A minibinder for the edge of a HicB antitoxin

The surface this binder covers is an exposed edge of a small beta sheet, together with the sheet's face and a neighboring helix. It belongs to a HicB family antitoxin from a type II toxin-antitoxin system in Streptomycetaceae. The structures and binding outcomes here are all computed, with nothing measured in an experiment.

The target: MSTHYETRLYRIGRWWAVDVPELAIHTQCRTLDEAEDMARDAIGEALGIRPETVDLRLVVPEIAGLLESVLVARRERAAAEAAERTALADAARTLSEDLQMSPGDACRLLGVSQQEMSQLSRAARASADARPRLLGPPNSSGAAHPRQQRPTPPPRPRWAVADDARSLHGGA

The starting binder, 75 residues long: MSEETLEQIRFQAEQALDFVERAKIKNPTIRIIYRKSKDGPDRLFNVVVPNNEEDIPGISIKEDEDGNIEVEIRV

Computed backbone of the complex, before any changes:
């Protein structure tokens, strides 16, 4: 049984409104650091389980497009780095195997160390490389799901917990 | 209920009331929930739900034998 719940945050004045639509839960907090604890407490209370066992996914719909733009740019940079490594590996193979160039000369032409040249040769044969399979940045935990630059986010729930709870709790 | 806990609950209630006013939430019910923890820090949080127009405004307070407290404010 999964306890993973999307938790949406909205700015209202100095507050963060916290919404867990799957369970029709609404709460609020002052800071993002508090939002995870508030949501976990509310979900645990609604489900009758310990809050520390709740998995959350925090999203901020109002700026999701802005955050997505950053993630896209990060993915493009990672892809360019992977393409560079592939091109270097292909060049290293051509210089050493087709042109039978010494490793020293190949390193000088490509601007890499001999250890890097050796690694490039292995990577070209294996092809997969150390380039990230995950597109996120090095500190990518699931804290943010960028989704912004969209028009106004969906209207905040009308706090129809009784109606939403009946349909959402049954459907999740 | 200790005096410190009561004051924390009161503060939480004031904050939640300010929030529902600023968010223009219609007919809210605010539940302020205090849970004592056996092996960690106590928890104090709140949940805001829409109130049925037929609900009578008021405040309800419950405390169980374990010291858990729930305050419901129907606005």
């Amino acid at each position: 049984m999964s306890t993973h719940y999307e938790t949406r945050l909205y700015r209202i004045g100095r507050w963060w409104a916290v919404d867990v639509p799957e369970l029709a839960i609404h709460t609020q907090c002052r800071t993002l650091d508090e939002a995870e604890d508030m949501a976990r407490d509310a979900i645990g209370e609604a489900l009758g389980i310990r809050p520390e066992t709740v998995d959350l996914r925090l999203v901020v719909p109002e700026i999701a497009g802005l955050l997505e733009s950053v993630l896209v740019a990060r993915r493009e940079r990672a892809a360019a780095e992977a393409a560079e490594r592939t091109a270097l590996a292909d060049a290293a193979r051509t210089l050493s195997e087709d042109l039978q160039m010494s490793p020293g000369d190949a390193c000088r032409l490509l601007g890499v160390s001999q250890q890097e040249m050796s690694q490039l040769s292995r990577a070209a044969r294996a092809s997969a490389d150390a380039r990230p399979r995950l597109l996120g940045p090095p500190n990518s935990s699931g804290a943010a799901h960028p989704r912004q630059q969209r028009p106004t986010p969906p209207p905040r729930p009308r706090w129809a917990v009784a109606d939403d709870a009946r349909s959402l709790h049954g459907g999740a | 209920m200790s005096e410190e806990t009561l004051e924390q609950i009161r503060f939480q209630a004031e904050q939640a009331l300010d929030f529902v006013e600023r968010a223009k939430i219609k007919n809210p019910t605010i539940r302020i929930i205090y849970r004592k923890s056996k092996d960690g820090p106590d928890r104090l949080f709140n949940v805001v739900v829409p109130n049925n127009e037929e609900d009578i405004p008021g405040i309800s307070i419950k405390e169980d034998e374990d010291g858990n407290i729930e305050v419901e404010i129907r606005v």

At the outset, the binder's second strand pairs with the target's edge strand at H26 and T27. Its first helix lies over the target's W15, A17 and Q28, and its sheet faces the target helix carrying D41 and E45. Each variant is built on the running best and compared with it.

We begin with I25R, and the predicted outcome for binding is no real change. This binder loop position has no steady contact with the target as isoleucine, and the arginine variant yields no reliable pose to interpret. The starting design stays the running best.

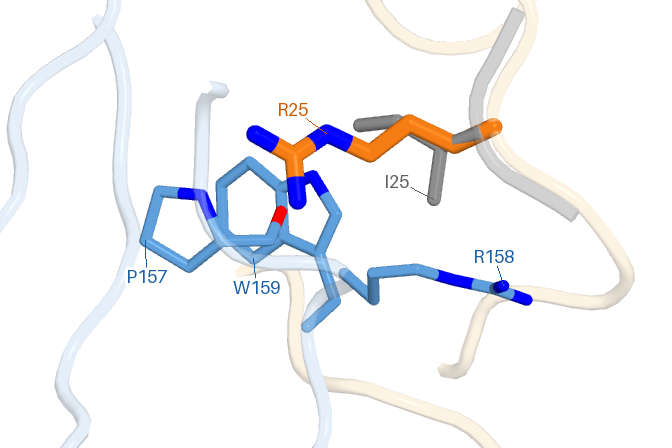
I25R overlaid on the earlier pose near target P157, R158 and W159, with the old side chain gray, the new one orange and target residues blue. The close-ups each come from a single predicted structure, whose polar contacts are dashed; the discussion ignores those that don't recur across predictions.

Given F19V and R35W, the complex is expected to be less stable. The binder's F19 rests against target A17 and Q28, and its R35 forms a salt bridge with target E45. Valine has less reach and tryptophan has no charge, so either could be responsible, though the variant's pose is uncertain.

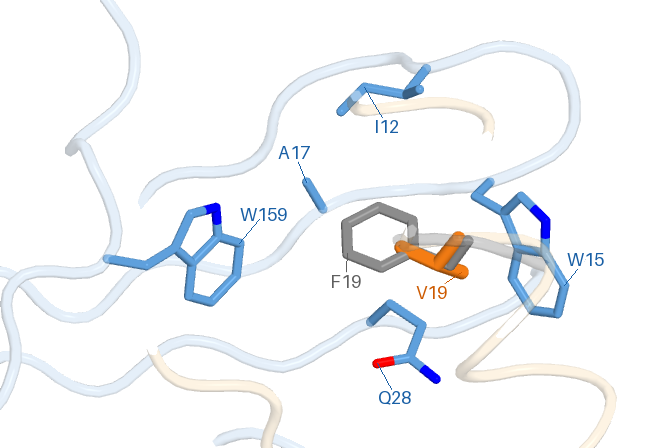
F19V overlaid on the earlier pose, with target W15, A17 and Q28.

The V48A variant shows about the same predicted binding. In the binder's second strand, this residue's backbone hydrogen bond moves from target H26 to A24 as the pose shifts. The binder gains an R22 salt bridge to target D19 and F19 packing on target I25, but loses R31's bridge to target E45. These may offset each other, and valine stays.

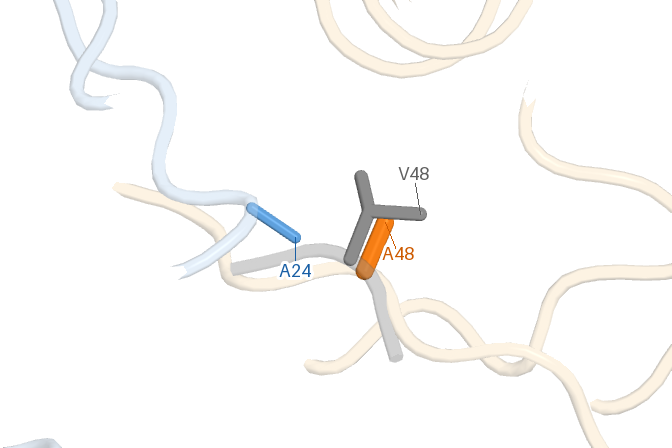
V48A beside target A24, with the old binder overlaid on the new pose.

Two edits go into the binder's helix, A16F and D18R, and predicted binding declines. The original residues only graze target Q28 and W15, respectively. With no dependable pose, the cause is open: phenylalanine may crowd the interface, or arginine may be repelled by target R14.

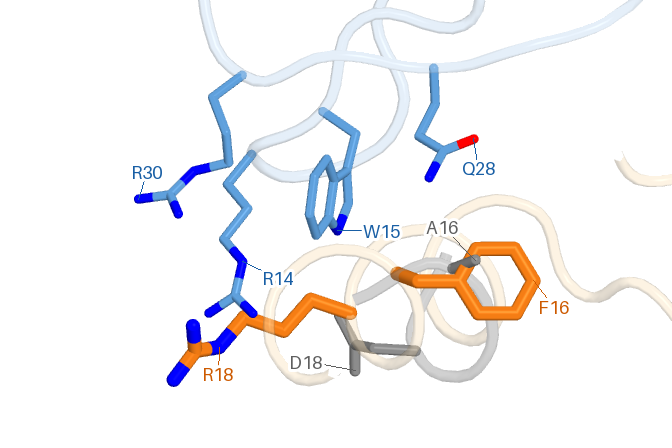
A16F and D18R overlaid on the earlier pose, with target R14, W15, Q28 and R30.

If the binder acquires I33K and F45L, the modelled complex is less stable. In its sheet, I33 lies against target E45, while F45 spreads across target M38, D41, A42 and E45. Lysine might seem a natural partner for glutamate, but the pair gives no trustworthy pose. Losing the broad aromatic ring is one possible reason.

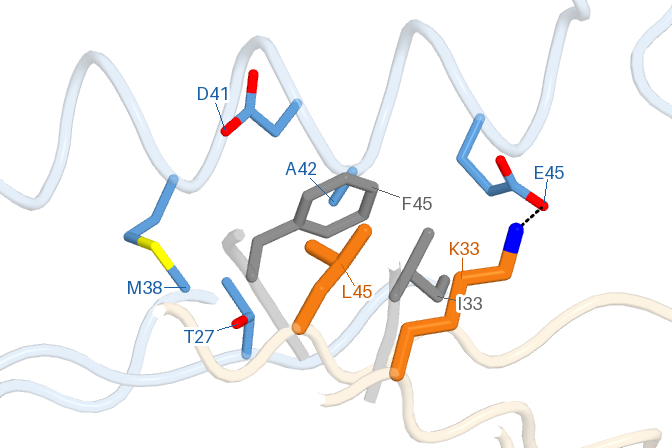
F45L and I33K, with target M38, D41, A42 and E45.

The variant with R22N and I33F shows greatly improved predicted binding and becomes the running best. In the binder's helix, position 22 only brushes target I12, and now W15 too. F33 packs against target E45 as isoleucine did, perhaps covering it better. That glutamate loses both a salt bridge from binder R31 and an unfavorable neighbor in binder E70. The contacts don't fully explain so large a gain, and neither edit can claim it alone.

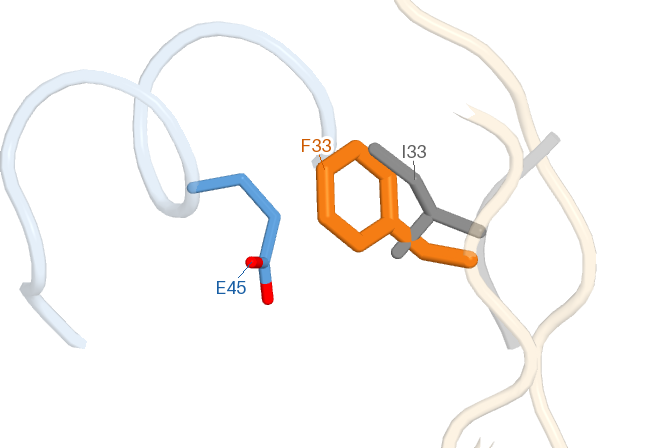
I33F beside target E45.

The binder takes R43N in its second strand, and the predicted result is weaker binding. Arginine forms a salt bridge with target D41, whereas the short, neutral asparagine hardly reaches D41 or P51. The lost charge pair is the likely cost, and arginine is kept.

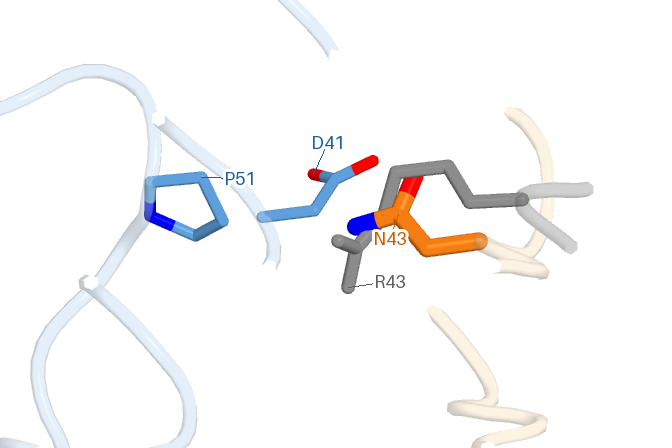
R43N with target D41 and P51.

With R35T and R43W, the complex is predicted to be far less stable, and no convincing pose emerges. These edits remove the binder arginines that pair with target E45 and D41. Together with R43N, this suggests that the acidic helix favors positive partners.

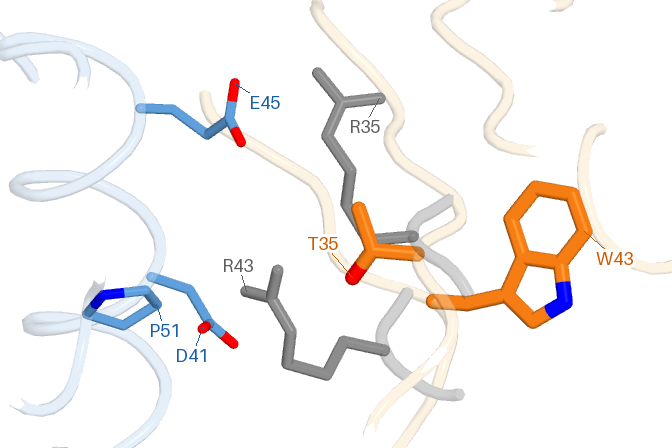
R43W and R35T overlaid on the earlier pose, with target D41, E45 and P51.

The variant carrying Q15T and N46T shows sharply reduced predicted binding. The binder's Q15 hydrogen bonds to target R14 and leans on W15, while its N46 bonds to target T27 through the backbone and also to Q28. Threonine branches close to the backbone and may not reproduce the side-chain bonds, but the pose is too uncertain to tell.

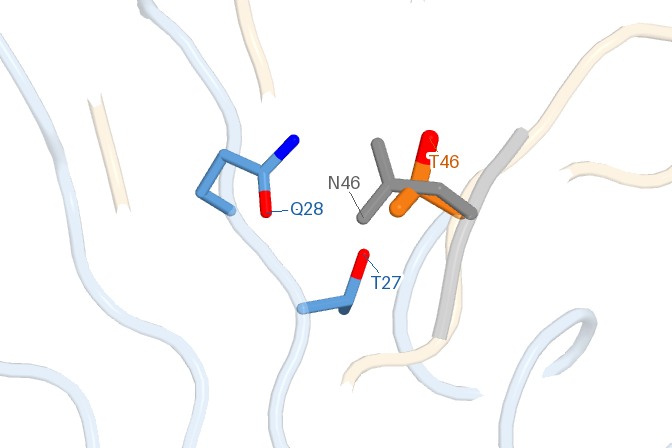
N46T overlaid on the earlier pose, with target T27 and Q28.

A methylene group is added to the binder with V48I, and predicted binding improves, making this the running best. Like valine, isoleucine pairs its backbone with target H26 and packs against it, and nearby binder N46 trades a hydrogen bond with target Q28 for one with T27. Isoleucine suits a strand and may fit H26 more snugly.

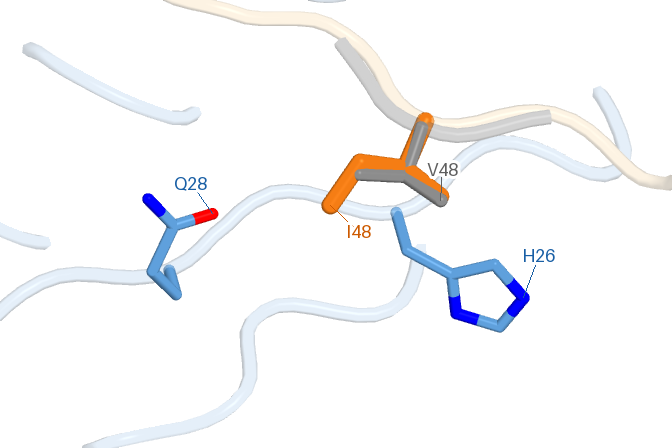
V48I with target H26 and Q28.

Given Q15R, the complex is expected to be about as stable as before. The binder's new arginine keeps glutamine's packing on target W15, adding a salt bridge to E34 and a hydrogen bond to the Q28 backbone. Binder N46 also regains its bond to Q28. Nearby target arginines may cancel the benefit, and the edit is not kept.

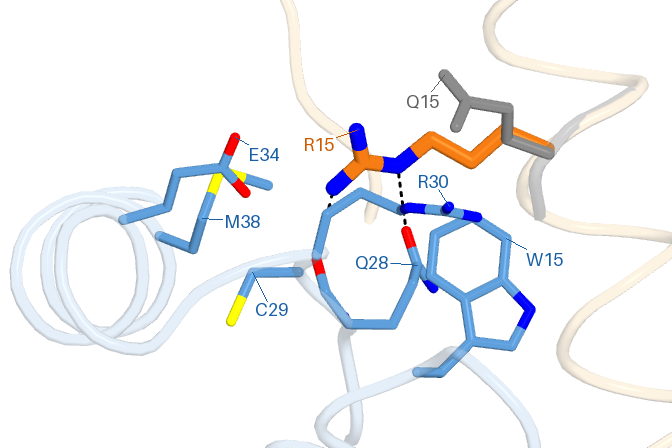
Q15R with target W15, Q28, R30 and E34.

The A23Y variant shows reduced predicted binding. Alanine in the binder's helix sits against target I12, and tyrosine extends to A17 as well. Binder R43 gains packing on target D41, but binder D18 loses its packing on target W15. The larger ring may be nudging the helix out of place.

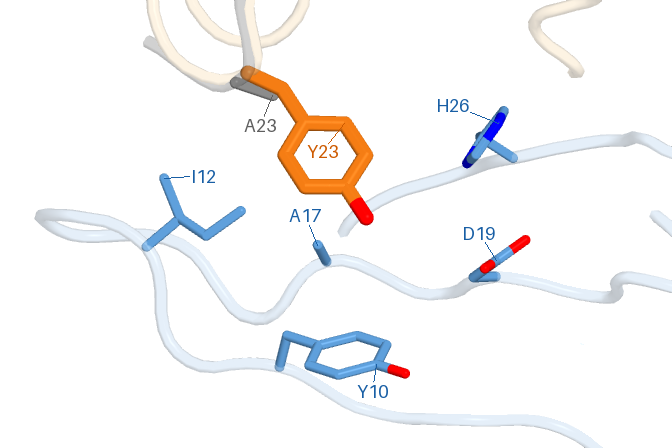
A23Y with target I12 and A17.

The binder receives F45E, and the predicted outcome is a steep decline, with no reliable pose. Phenylalanine covers target M38, D41 and E45. Glutamate gives up that ring and would put a negative charge beside two acids, probably a double penalty.

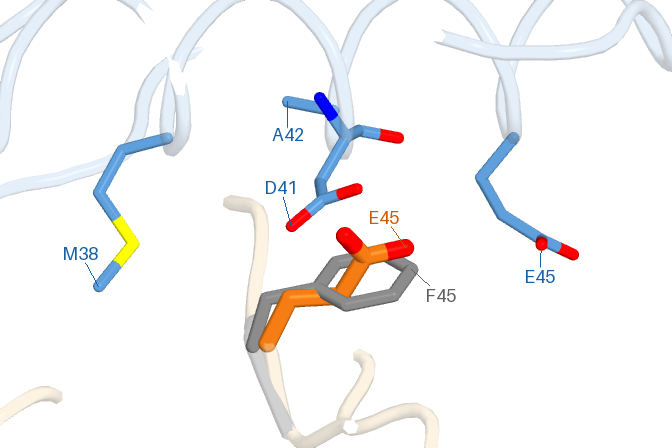
F45E overlaid on the earlier pose, with target M38, D41, A42 and E45.

If the binder acquires Q15D and F45Y, the modelled complex is more stable, and this becomes the running best. In a shifted pose, binder D15 retains the packing on target W15, forms salt bridges with R14 and R30, and hydrogen bonds to W15 and Q28. Binder Y45 lets go of target M38 but still covers D41 and E45, adding a hydrogen bond to E45. Target W15 also gains packing from binder N22 and loses a hydrogen bond from binder D18. Both edits look well matched to their surroundings, and their contributions can't be separated.

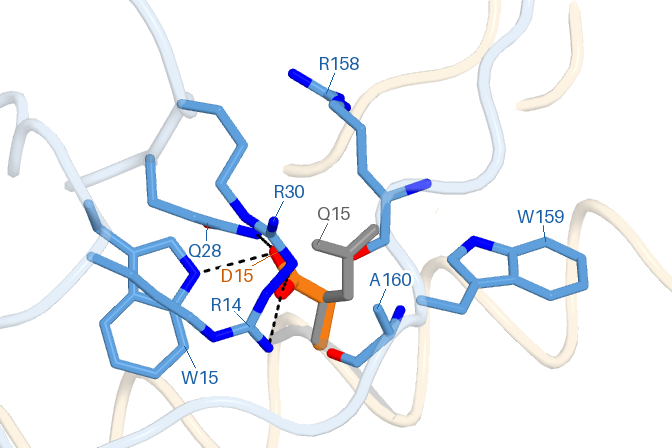
Q15D with target R14, W15, Q28 and R30, with the old binder overlaid on the new pose.

The V49Y variant shows essentially unchanged predicted binding. Valine in the binder's second strand skims target A24 and I25, while tyrosine packs against I25 as the pose shifts. The added contact brings no evident benefit, so valine stays.

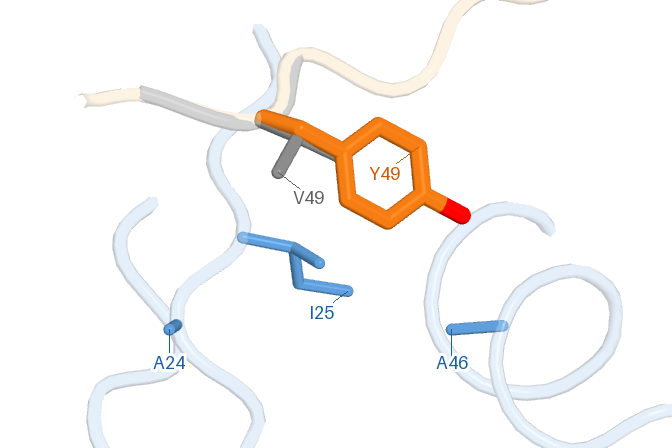
V49Y with target A24, I25 and A46.

A binder loop is edited with N52K, and predicted binding holds level. Neither residue touches the target consistently. The pose shifts, moving binder P50 from target H26 to A24 and costing binder N46 a hydrogen bond to target T27, but the running best stands.

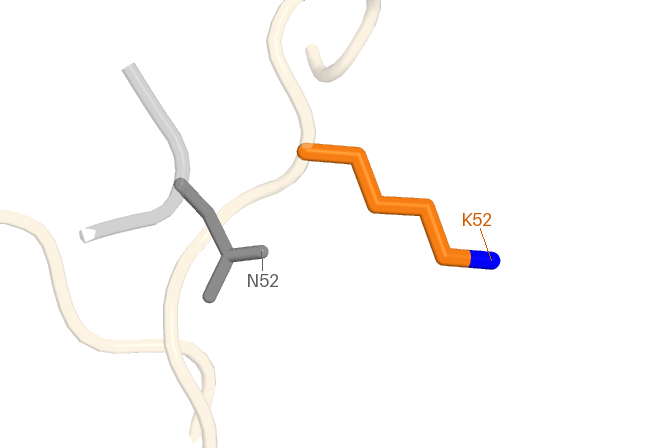
N52K, with no target residue close enough to draw.

With D18E, the complex is expected to be about equally stable. Both acids in the binder's helix rest on target W15, and the longer glutamate also reaches target R14 in a shifted pose. That salt bridge may add little because binder D15 already pairs with R14 in the running best, which is retained.

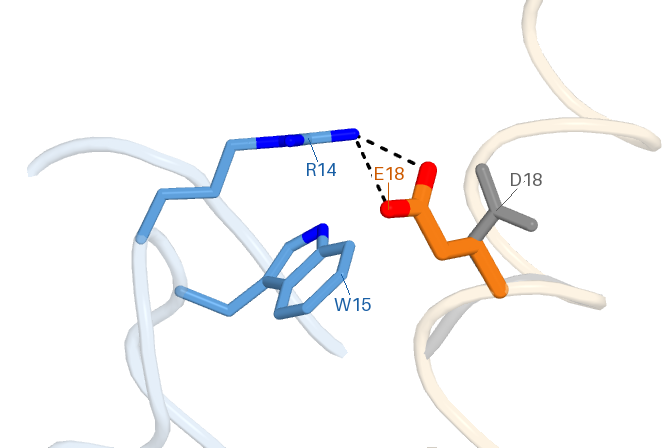
D18E with target R14 and W15, with the old binder overlaid on the new pose.

The Q12K variant shows much the same predicted binding and is not kept. Either residue at this binder helix position only grazes target Q28. The pose shifts, and binder N46 loses a hydrogen bond to target T27 while binder P50 leaves target H26, at no clear cost.

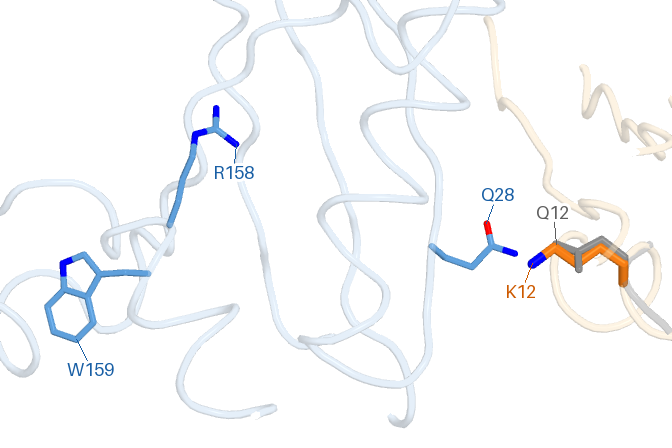
Q12K with target Q28, R158 and W159.

The best design overall carries Q15D, R22N, I33F, F45Y and V48I. Its interface is modelled with confidence, and its predicted binding is far better than the starting binder's.

Its sequence: MSEETLEQIRFQAEDALDFVENAKIKNPTIRIFYRKSKDGPDRLYNVIVPNNEEDIPGISIKEDEDGNIEVEIRV

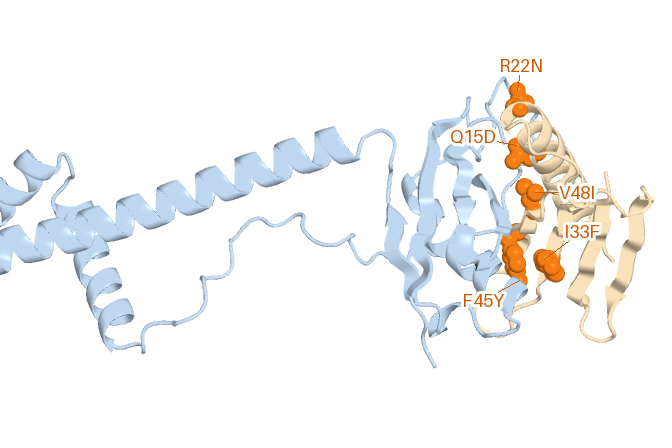
The final complex, with the target pale blue, the binder pale orange and side chains that differ from the start as orange spheres.

For this target, the predictions favor a binder strand paired with the edge at H26 and T27, with isoleucine at binder position 48 and asparagine at 46 to hydrogen bond with target T27 and Q28. Facing the acidic helix, they favor arginines at binder 35 and 43, along with aromatic rings at 33 and 45. Over the sheet's face, the best design puts aspartate at binder 15 to meet target R14 and R30, and phenylalanine at 19 against target W15, A17 and Q28. Apart from positions 43, 45 and 48, these preferences rest largely on paired edits.

The predictions argue against an acid at binder 45, removing the arginine at 43, and a bulky ring at 23. Edits at binder 12, 25, 49 and 52 make little difference, and an extra salt bridge or packing contact does not by itself ensure stronger predicted binding.